# Designing a minibinder against ribosomal silencing factor RsfS

The target, RsfS from Megalodesulfovibrio gigas: MTHTQHKYNAMPFDEKARLLAARLHDKQADEPIGLILRGRSAATDAMLIATAKTQRHAQALADAVTELAREQNLEVLGVEGYKAGQWVLMDLNDVLVHIFTGDMRRLFNLEGLWLQVPRMDLALPDSSRPAAPESAQSTQDTQDAQDADA

The starting binder, 91 residues long: RRTFRRMFNLLFSMYDLSEEEEEEVEEMIEEIFEEVEEIFELMEEEADDEDDDDDDDEEEESSSEAILAAKGKVQNKFNGLQKYLEKIASQ

Backbone model:
């Protein structure tokens, strides 16, 4: 006779991150992004970062993540920072979820620490992507102004 | 705390740090963590104390100024850490 434990859902990390990001987006989180971390550490394969509008919103987003994890039978290994609601960190094993208020996200600039890692395509629907690195449009390469004859 | 520590251990895994570099980074992180905890405590107090009342007994403790100063310290230390790691990663 043997006792066999049922395992948690062995969802691949990229599918897990996309489901989490979709739930965060549906709950109005701002600017969710995913960073792919595999290749160096075996502990975590991806990091999701999203912004909450207020402390209460950060708590609500964390609740939504917990609920999604239960619906999908995903393991949640830890939650930190929930009470303060300024930076909630949730460990879903191979995916770490960070929910920041806007001030805290700018203060830590986590994206700047990992600029060199690839971003995950979260496949969010036609939301107006914020990426507004508005620098690009106008272009006038001044190369034609070469009156080399002055 | 335990989850934050896991995140910092991940940084060590992603960069090839010498023993001296690890020690320095760990010290920077500990200082940042202490300031962040203080920010969280100050912000919790401010949220509970919005009760108002103005006995002016505590205007010199202006929590908003303390929070701002602590944020500035965190930002400076984090910027120094980021530059340090960037230098290592760019070799």

The target site spans strands bearing Glu80, Trp87, Leu89 and Asp91, helical residues including Met104, Phe108's neighbour Leu107, Leu113 and Trp114, and nearby loops. Every structure and outcome here is a computational prediction, with nothing measured in a laboratory.

Each mutant is compared with the parent sequence, meaning the best design so far. The starting binder has no reliably predicted placement on the target.

## L11A

Problem: Could L11A weaken the predicted interaction?

Solution: Unlikely; it should stay similar. Neither leucine nor the smaller alanine in binder helix 1 yields a dependable placement, so there are no contacts to interpret. The parent sequence stays.

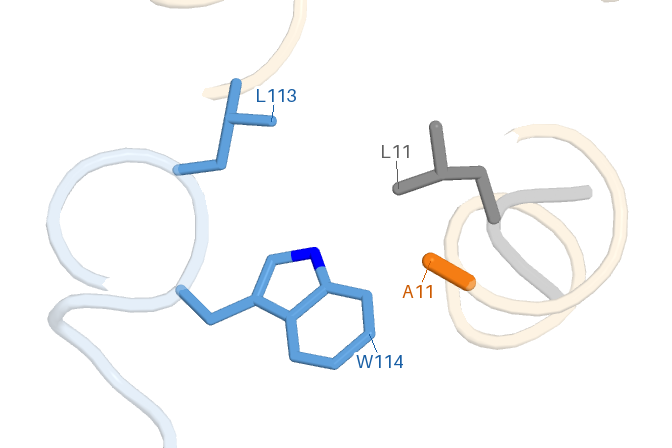
L11A is shown near target Leu113 and Trp114, with the old side chain gray, the new one orange and target residues blue. Only one of the repeated predictions is pictured each time, with dashes for its possible hydrogen bonds; the text follows the consensus of the predictions, so the two can differ.

## E44Q

Problem: Following E44Q, how does predicted binding compare with the parent sequence?

Solution: It is comparable. Removing this negative charge from helix 2 leaves the binder's placement uncertain, and the replacement is dropped.

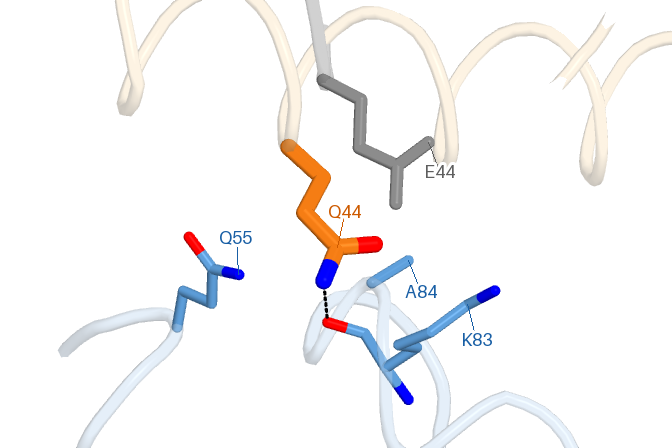
E44Q is shown with target Gln55, Lys83 and Ala84.

## T3V, L11A and S13D

Problem: In which direction do T3V, L11A and S13D push predicted binding?

Solution: Nowhere; it stays put. Helix 1 does acquire contacts: Val3 rests on target Glu80 and Leu89, Ala11 meets target Trp114 through packing and a backbone hydrogen bond, and Asp13 touches target Ser41. These bring no clear advantage, so the parent sequence stays.

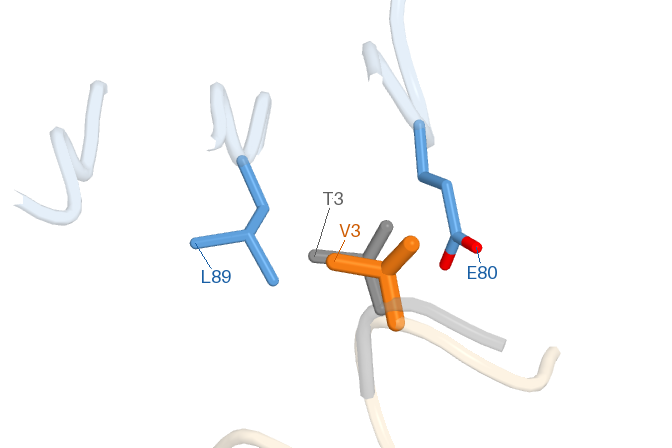
T3V is shown with target Glu80 and Leu89.

## M7F

Problem: Is modelled binding tighter or looser after M7F?

Solution: Tighter, in the model. Where the Met7 binder had no settled placement, Phe7 in helix 1 nestles against target Met47, Trp87, His98 and Trp114. A rigid ring probably fills this aromatic-rich pocket better than a flexible chain. This mutant becomes the parent sequence.

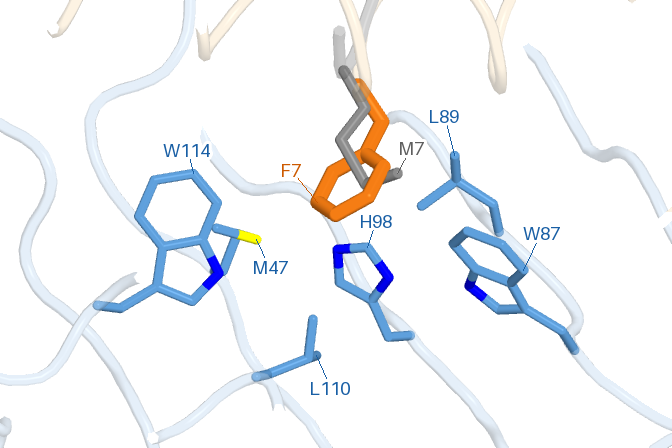
M7F is shown with target Met47, Trp87, Leu89, His98, Leu110 and Trp114.

## R6K

Problem: Is predicted binding diminished in the R6K mutant?

Solution: No, it is computed to be about equal. Lys6 keeps the salt bridge to target Asp91 but loses arginine's hydrogen bonds to target Thr44 and the backbones of Ala43 and Asn93. The shared positive charge may be what matters most. The replacement is not kept.

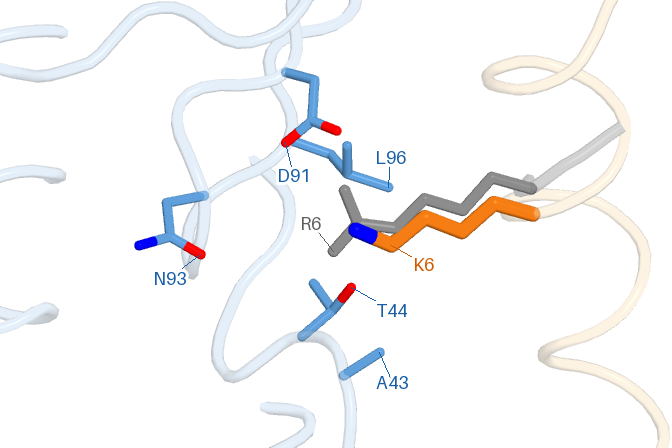
R6K is shown with target Ala43, Thr44, Asp91, Asn93 and Leu96.

## D48L

Problem: Could D48L weaken the predicted interaction?

Solution: Unlikely; it should change little. Asp48 in helix 2 forms a salt bridge with target Lys83, whereas leucine finds no lasting partner. That charge pair seems dispensable, and the parent sequence stays.

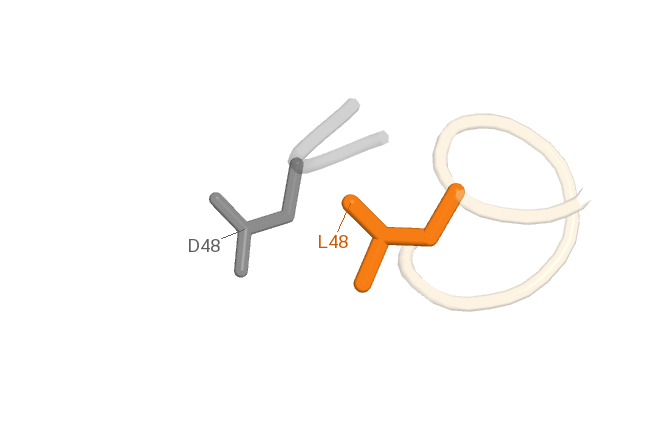
D48L is shown with the old binder laid onto the new pose and no target residue near enough to draw.

## V74A

Problem: Following V74A, how does the mutant compare with the parent sequence?

Solution: It is predicted to bind better. Shortening this helix 3 side chain removes its contact with target Phe108, but binder Ile32 now reaches Phe108 and binder Ile39 reaches target Met104. Less bulk may let these other residues settle closer. V74A is carried forward.

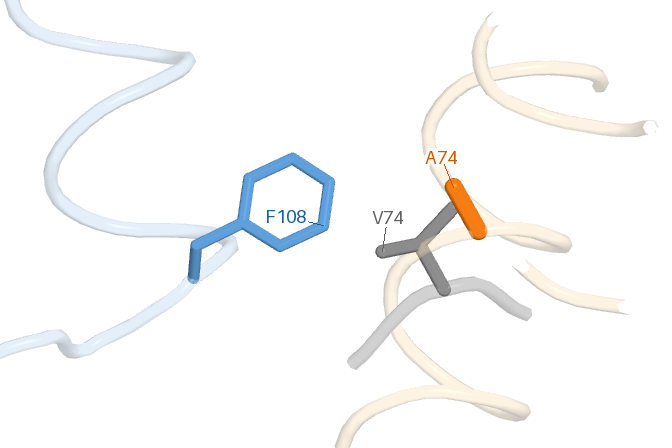
V74A is shown with target Phe108.

## F8Y, E44R and K71N

Problem: In which direction do F8Y, E44R and K71N push predicted binding?

Solution: Steeply downward, and the model can no longer place the binder reliably. In the parent sequence, Phe8 lies on target Trp87, Glu44 touches target Lys83 and Ala84, and Lys71 pairs with target Asp103 while lying along Met104 and Leu107. Losing that salt bridge or putting arginine near Lys83 could hurt, but no single replacement can be blamed. All are discarded.

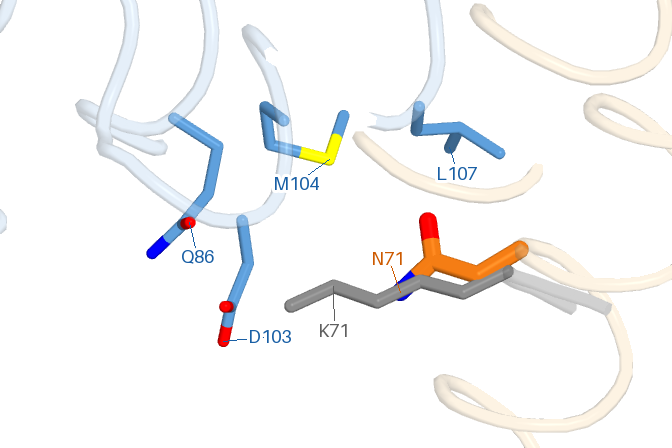
K71N is shown with target Gln86, Asp103, Met104 and Leu107.

## T3A and I39L

Problem: Is modelled binding tighter or looser after T3A and I39L?

Solution: Looser, by prediction. Ala3 keeps threonine's contacts with target Glu80 and Leu89, and Leu39 still touches target Met104. Binder Tyr15 and Phe78 even gain packing partners, so the contacts do not explain the decline. The parent sequence stays.

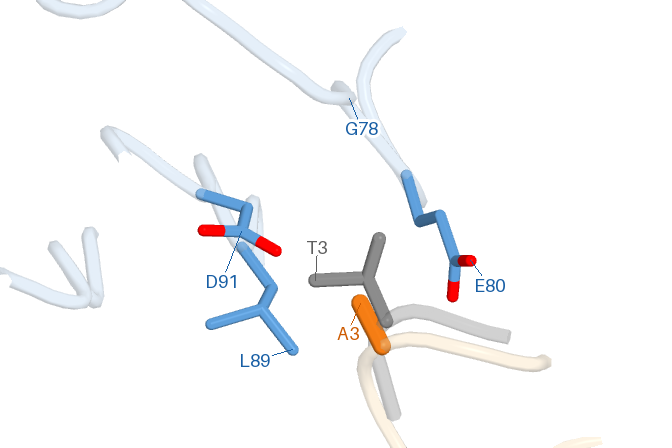
T3A is shown with target Gly78, Glu80, Leu89 and Asp91.

## F4Y, F8W and Y15M

Problem: Is predicted binding diminished by F4Y, F8W and Y15M?

Solution: No, it is expected to hold level. Tyr4 preserves packing on target Glu80, Trp87 and Leu89, and the larger Trp8 reaches target Phe108 as well as Trp87. Met15 loses the tyrosine's hydrogen bond to the target's Leu113 backbone. Gains and losses may cancel, and none of the replacements is kept.

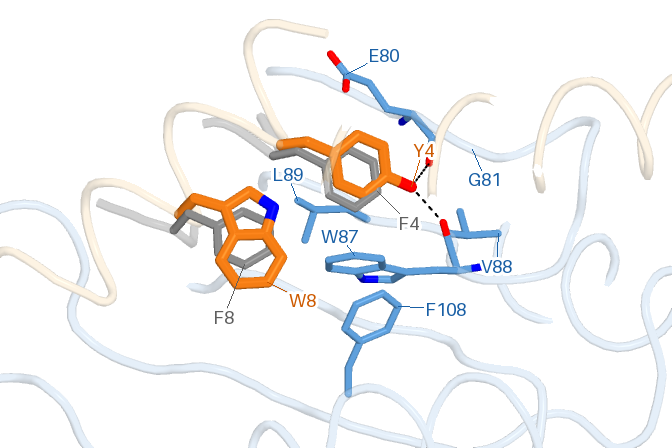
F4Y and F8W are shown with target Glu80, Gly81, Trp87, Val88, Leu89 and Phe108.

## F78Y

Problem: Could F78Y weaken the predicted interaction?

Solution: Unlikely; it should strengthen it. The helix 3 ring still lies against target Phe108 and Leu113, and tyrosine adds a hydrogen bond to the Phe108 backbone. Elsewhere, binder Thr3 gains a hydrogen bond to target Glu80 and Phe7 reaches target Leu96, so the benefit may reflect a broader adjustment. This mutant becomes the parent sequence.

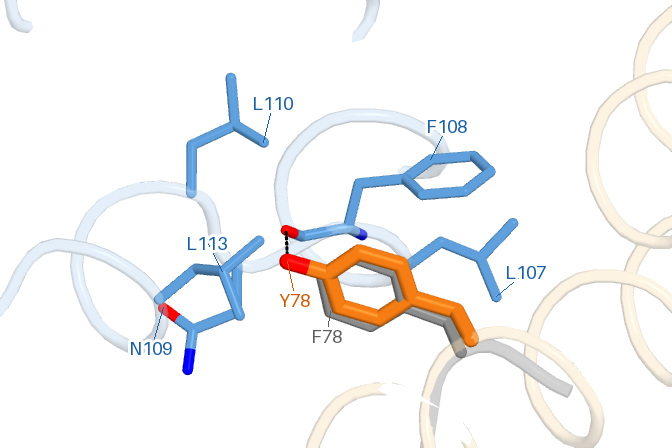
F78Y is shown with target Leu107, Phe108, Asn109, Leu110 and Leu113.

## Y15W, E44Q and E50Q

Problem: Following Y15W, E44Q and E50Q, how does the mutant compare with the parent sequence?

Solution: It is predicted to bind far worse. Trp15 only grazes target Leu113, losing the hydrogen bond to its backbone. Gln44 keeps target Lys83 but not Ala84, while loop position 50 has no stable contact either way. Binder Phe7 also loses target Leu89 and Leu96, and Phe8 loses Trp87, suggesting that helix 1 is disturbed. The cause is not isolated, and the mutant is discarded.

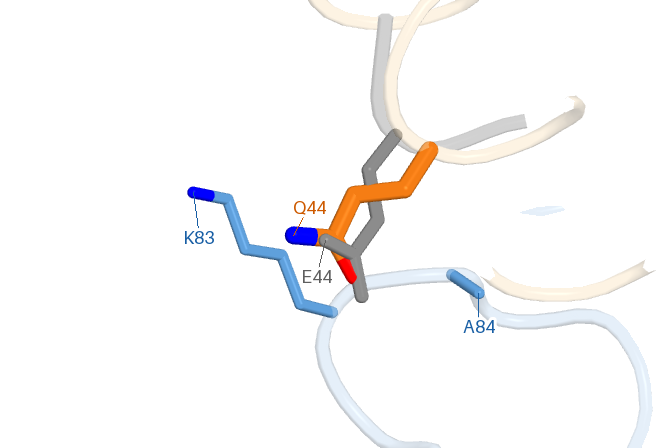
E44Q is shown with target Lys83 and Ala84.

## F7M

Problem: In which direction does F7M push predicted binding?

Solution: Downward. Methionine retains target Met47, Trp87, His98 and Leu110 but gives up Leu89, Leu96 and Trp114. Despite some new contacts elsewhere, binder Phe4 loses its backbone hydrogen bond to target Glu80, and binder Lys71 its salt bridge to Asp103. This reversal supports the ring's role as an anchor, and Phe7 stays.

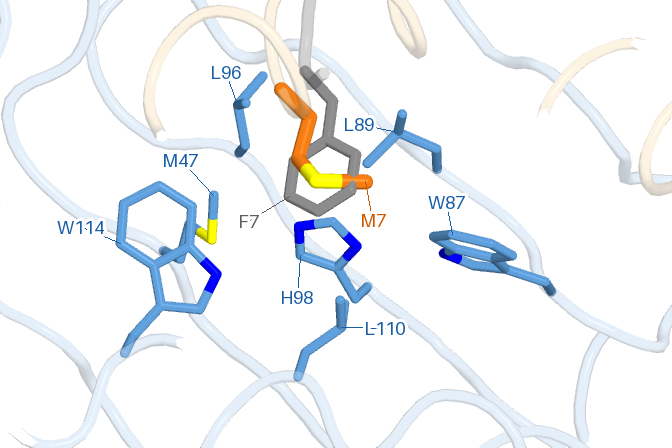
F7M is shown with target Met47, Trp87, Leu89, Leu96, His98, Leu110 and Trp114.

## R6K and M14V

Problem: Is modelled binding tighter or looser after R6K and M14V?

Solution: Tighter, as computed. Lys6 keeps the salt bridge to target Asp91, adding packing on Leu96 and a hydrogen bond to the Asn93 backbone. Val14 stays on target Trp114 and trades Arg40 for Gln116 and Val117. R6K alone was neutral in an earlier parent sequence, which hints at a role for the compact valine without establishing it. Both are carried forward.

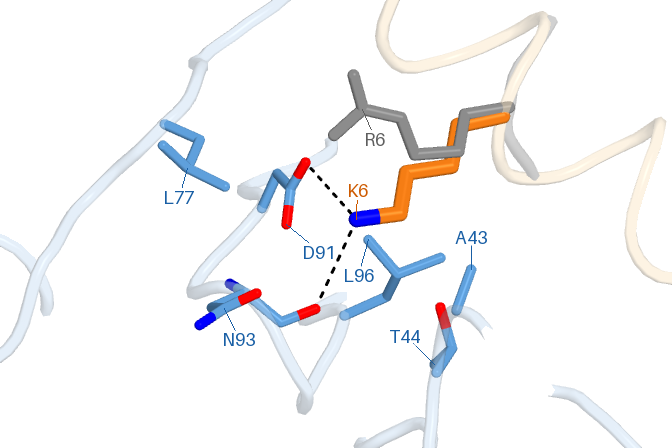
R6K is shown with target Ala43, Thr44, Leu77, Asp91, Asn93 and Leu96.

## T3V, S13D and A47I

Problem: Is predicted binding diminished by T3V, S13D and A47I?

Solution: No; it is predicted to be enhanced. Val3 gives up threonine's side-chain hydrogen bond to target Glu80, keeps the backbone one, and extends its packing to Gly78 and Asp91. Asp13 adds a hydrogen bond to target Ser41. In helix 2, Ile47 rests on target Gln55, which alanine hardly reached. Credit cannot be divided among them, and all three join the parent sequence.

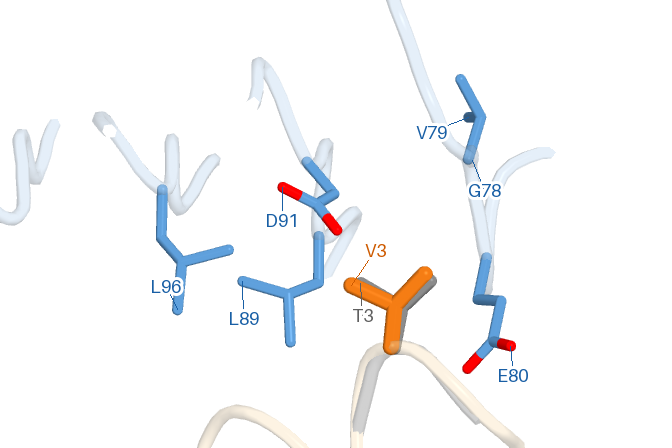
T3V is shown with target Gly78, Val79, Glu80, Leu89, Asp91 and Leu96.

## Y78M

Problem: Could Y78M weaken the predicted interaction?

Solution: Unlikely; it should remain much the same. Methionine still covers target Phe108 and Leu113 but loses contact with Asn109, whose backbone accepts tyrosine's hydrogen bond in this parent sequence. Neither the ring nor that bond appears essential here. Tyr78 is retained.

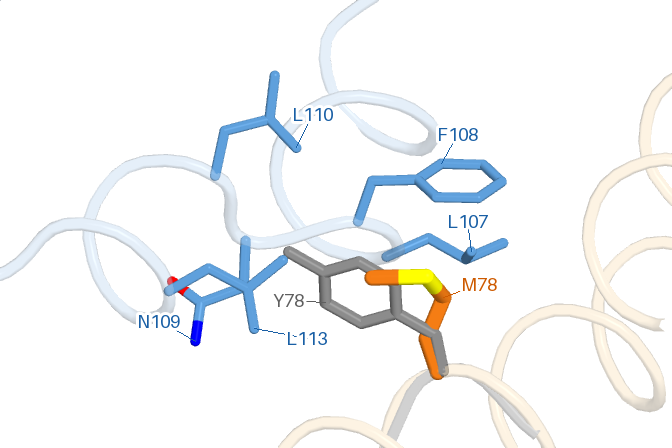
Y78M is shown with target Leu107, Phe108, Asn109, Leu110 and Leu113.

## What this target wants from a binder

The best design carries T3V, R6K, M7F, S13D, M14V, A47I, V74A and F78Y. It has a confidently modelled interface and is predicted to bind far better than the starting binder.

Final sequence: RRVFRKFFNLLFDVYDLSEEEEEEVEEMIEEIFEEVEEIFELMEEEIDDEDDDDDDDEEEESSSEAILAAKGKAQNKYNGLQKYLEKIASQ

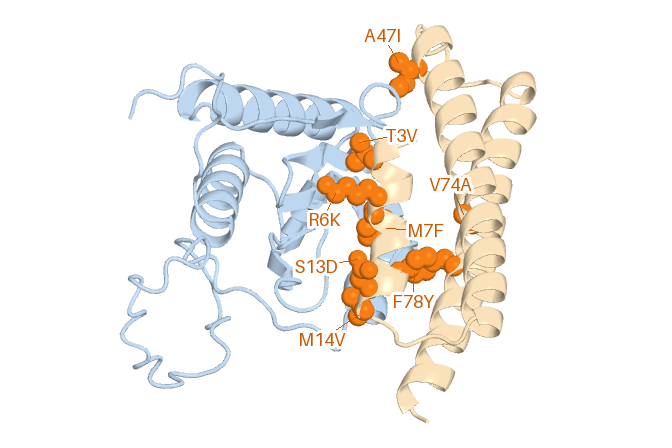
The final complex is shown with the target pale blue, the binder pale orange and side chains that differ from the start as orange spheres.

The predictions favor an anchor in binder helix 1: phenylalanine at position 7, in the pocket around target Trp87 and Trp114. Around it, they support an aromatic residue at 4 against target Trp87 and Leu89, and lysine or arginine at 6 facing target Asp91. Valines at 3 and 14, aspartate at 13 and isoleucine at 47 belong to favored combinations, though none was tested alone.

In helix 2, binder Val36, Ile39 and Phe40 provide nonpolar cover for target Phe108, Met104 and Trp87. In helix 3, the predictions favor a small alanine at 74 and tyrosine at 78 against target Phe108 and Leu113, with methionine doing about as well. Binder Lys71 supplies the charge opposite target Asp103.

The predictions argue against methionine at 7 and against pairing T3A with I39L. Both steep predicted declines involve replacing binder Glu44, alongside either Phe8 and Lys71 or Tyr15 and Glu50, so those combinations are best avoided even though individual blame is unresolved.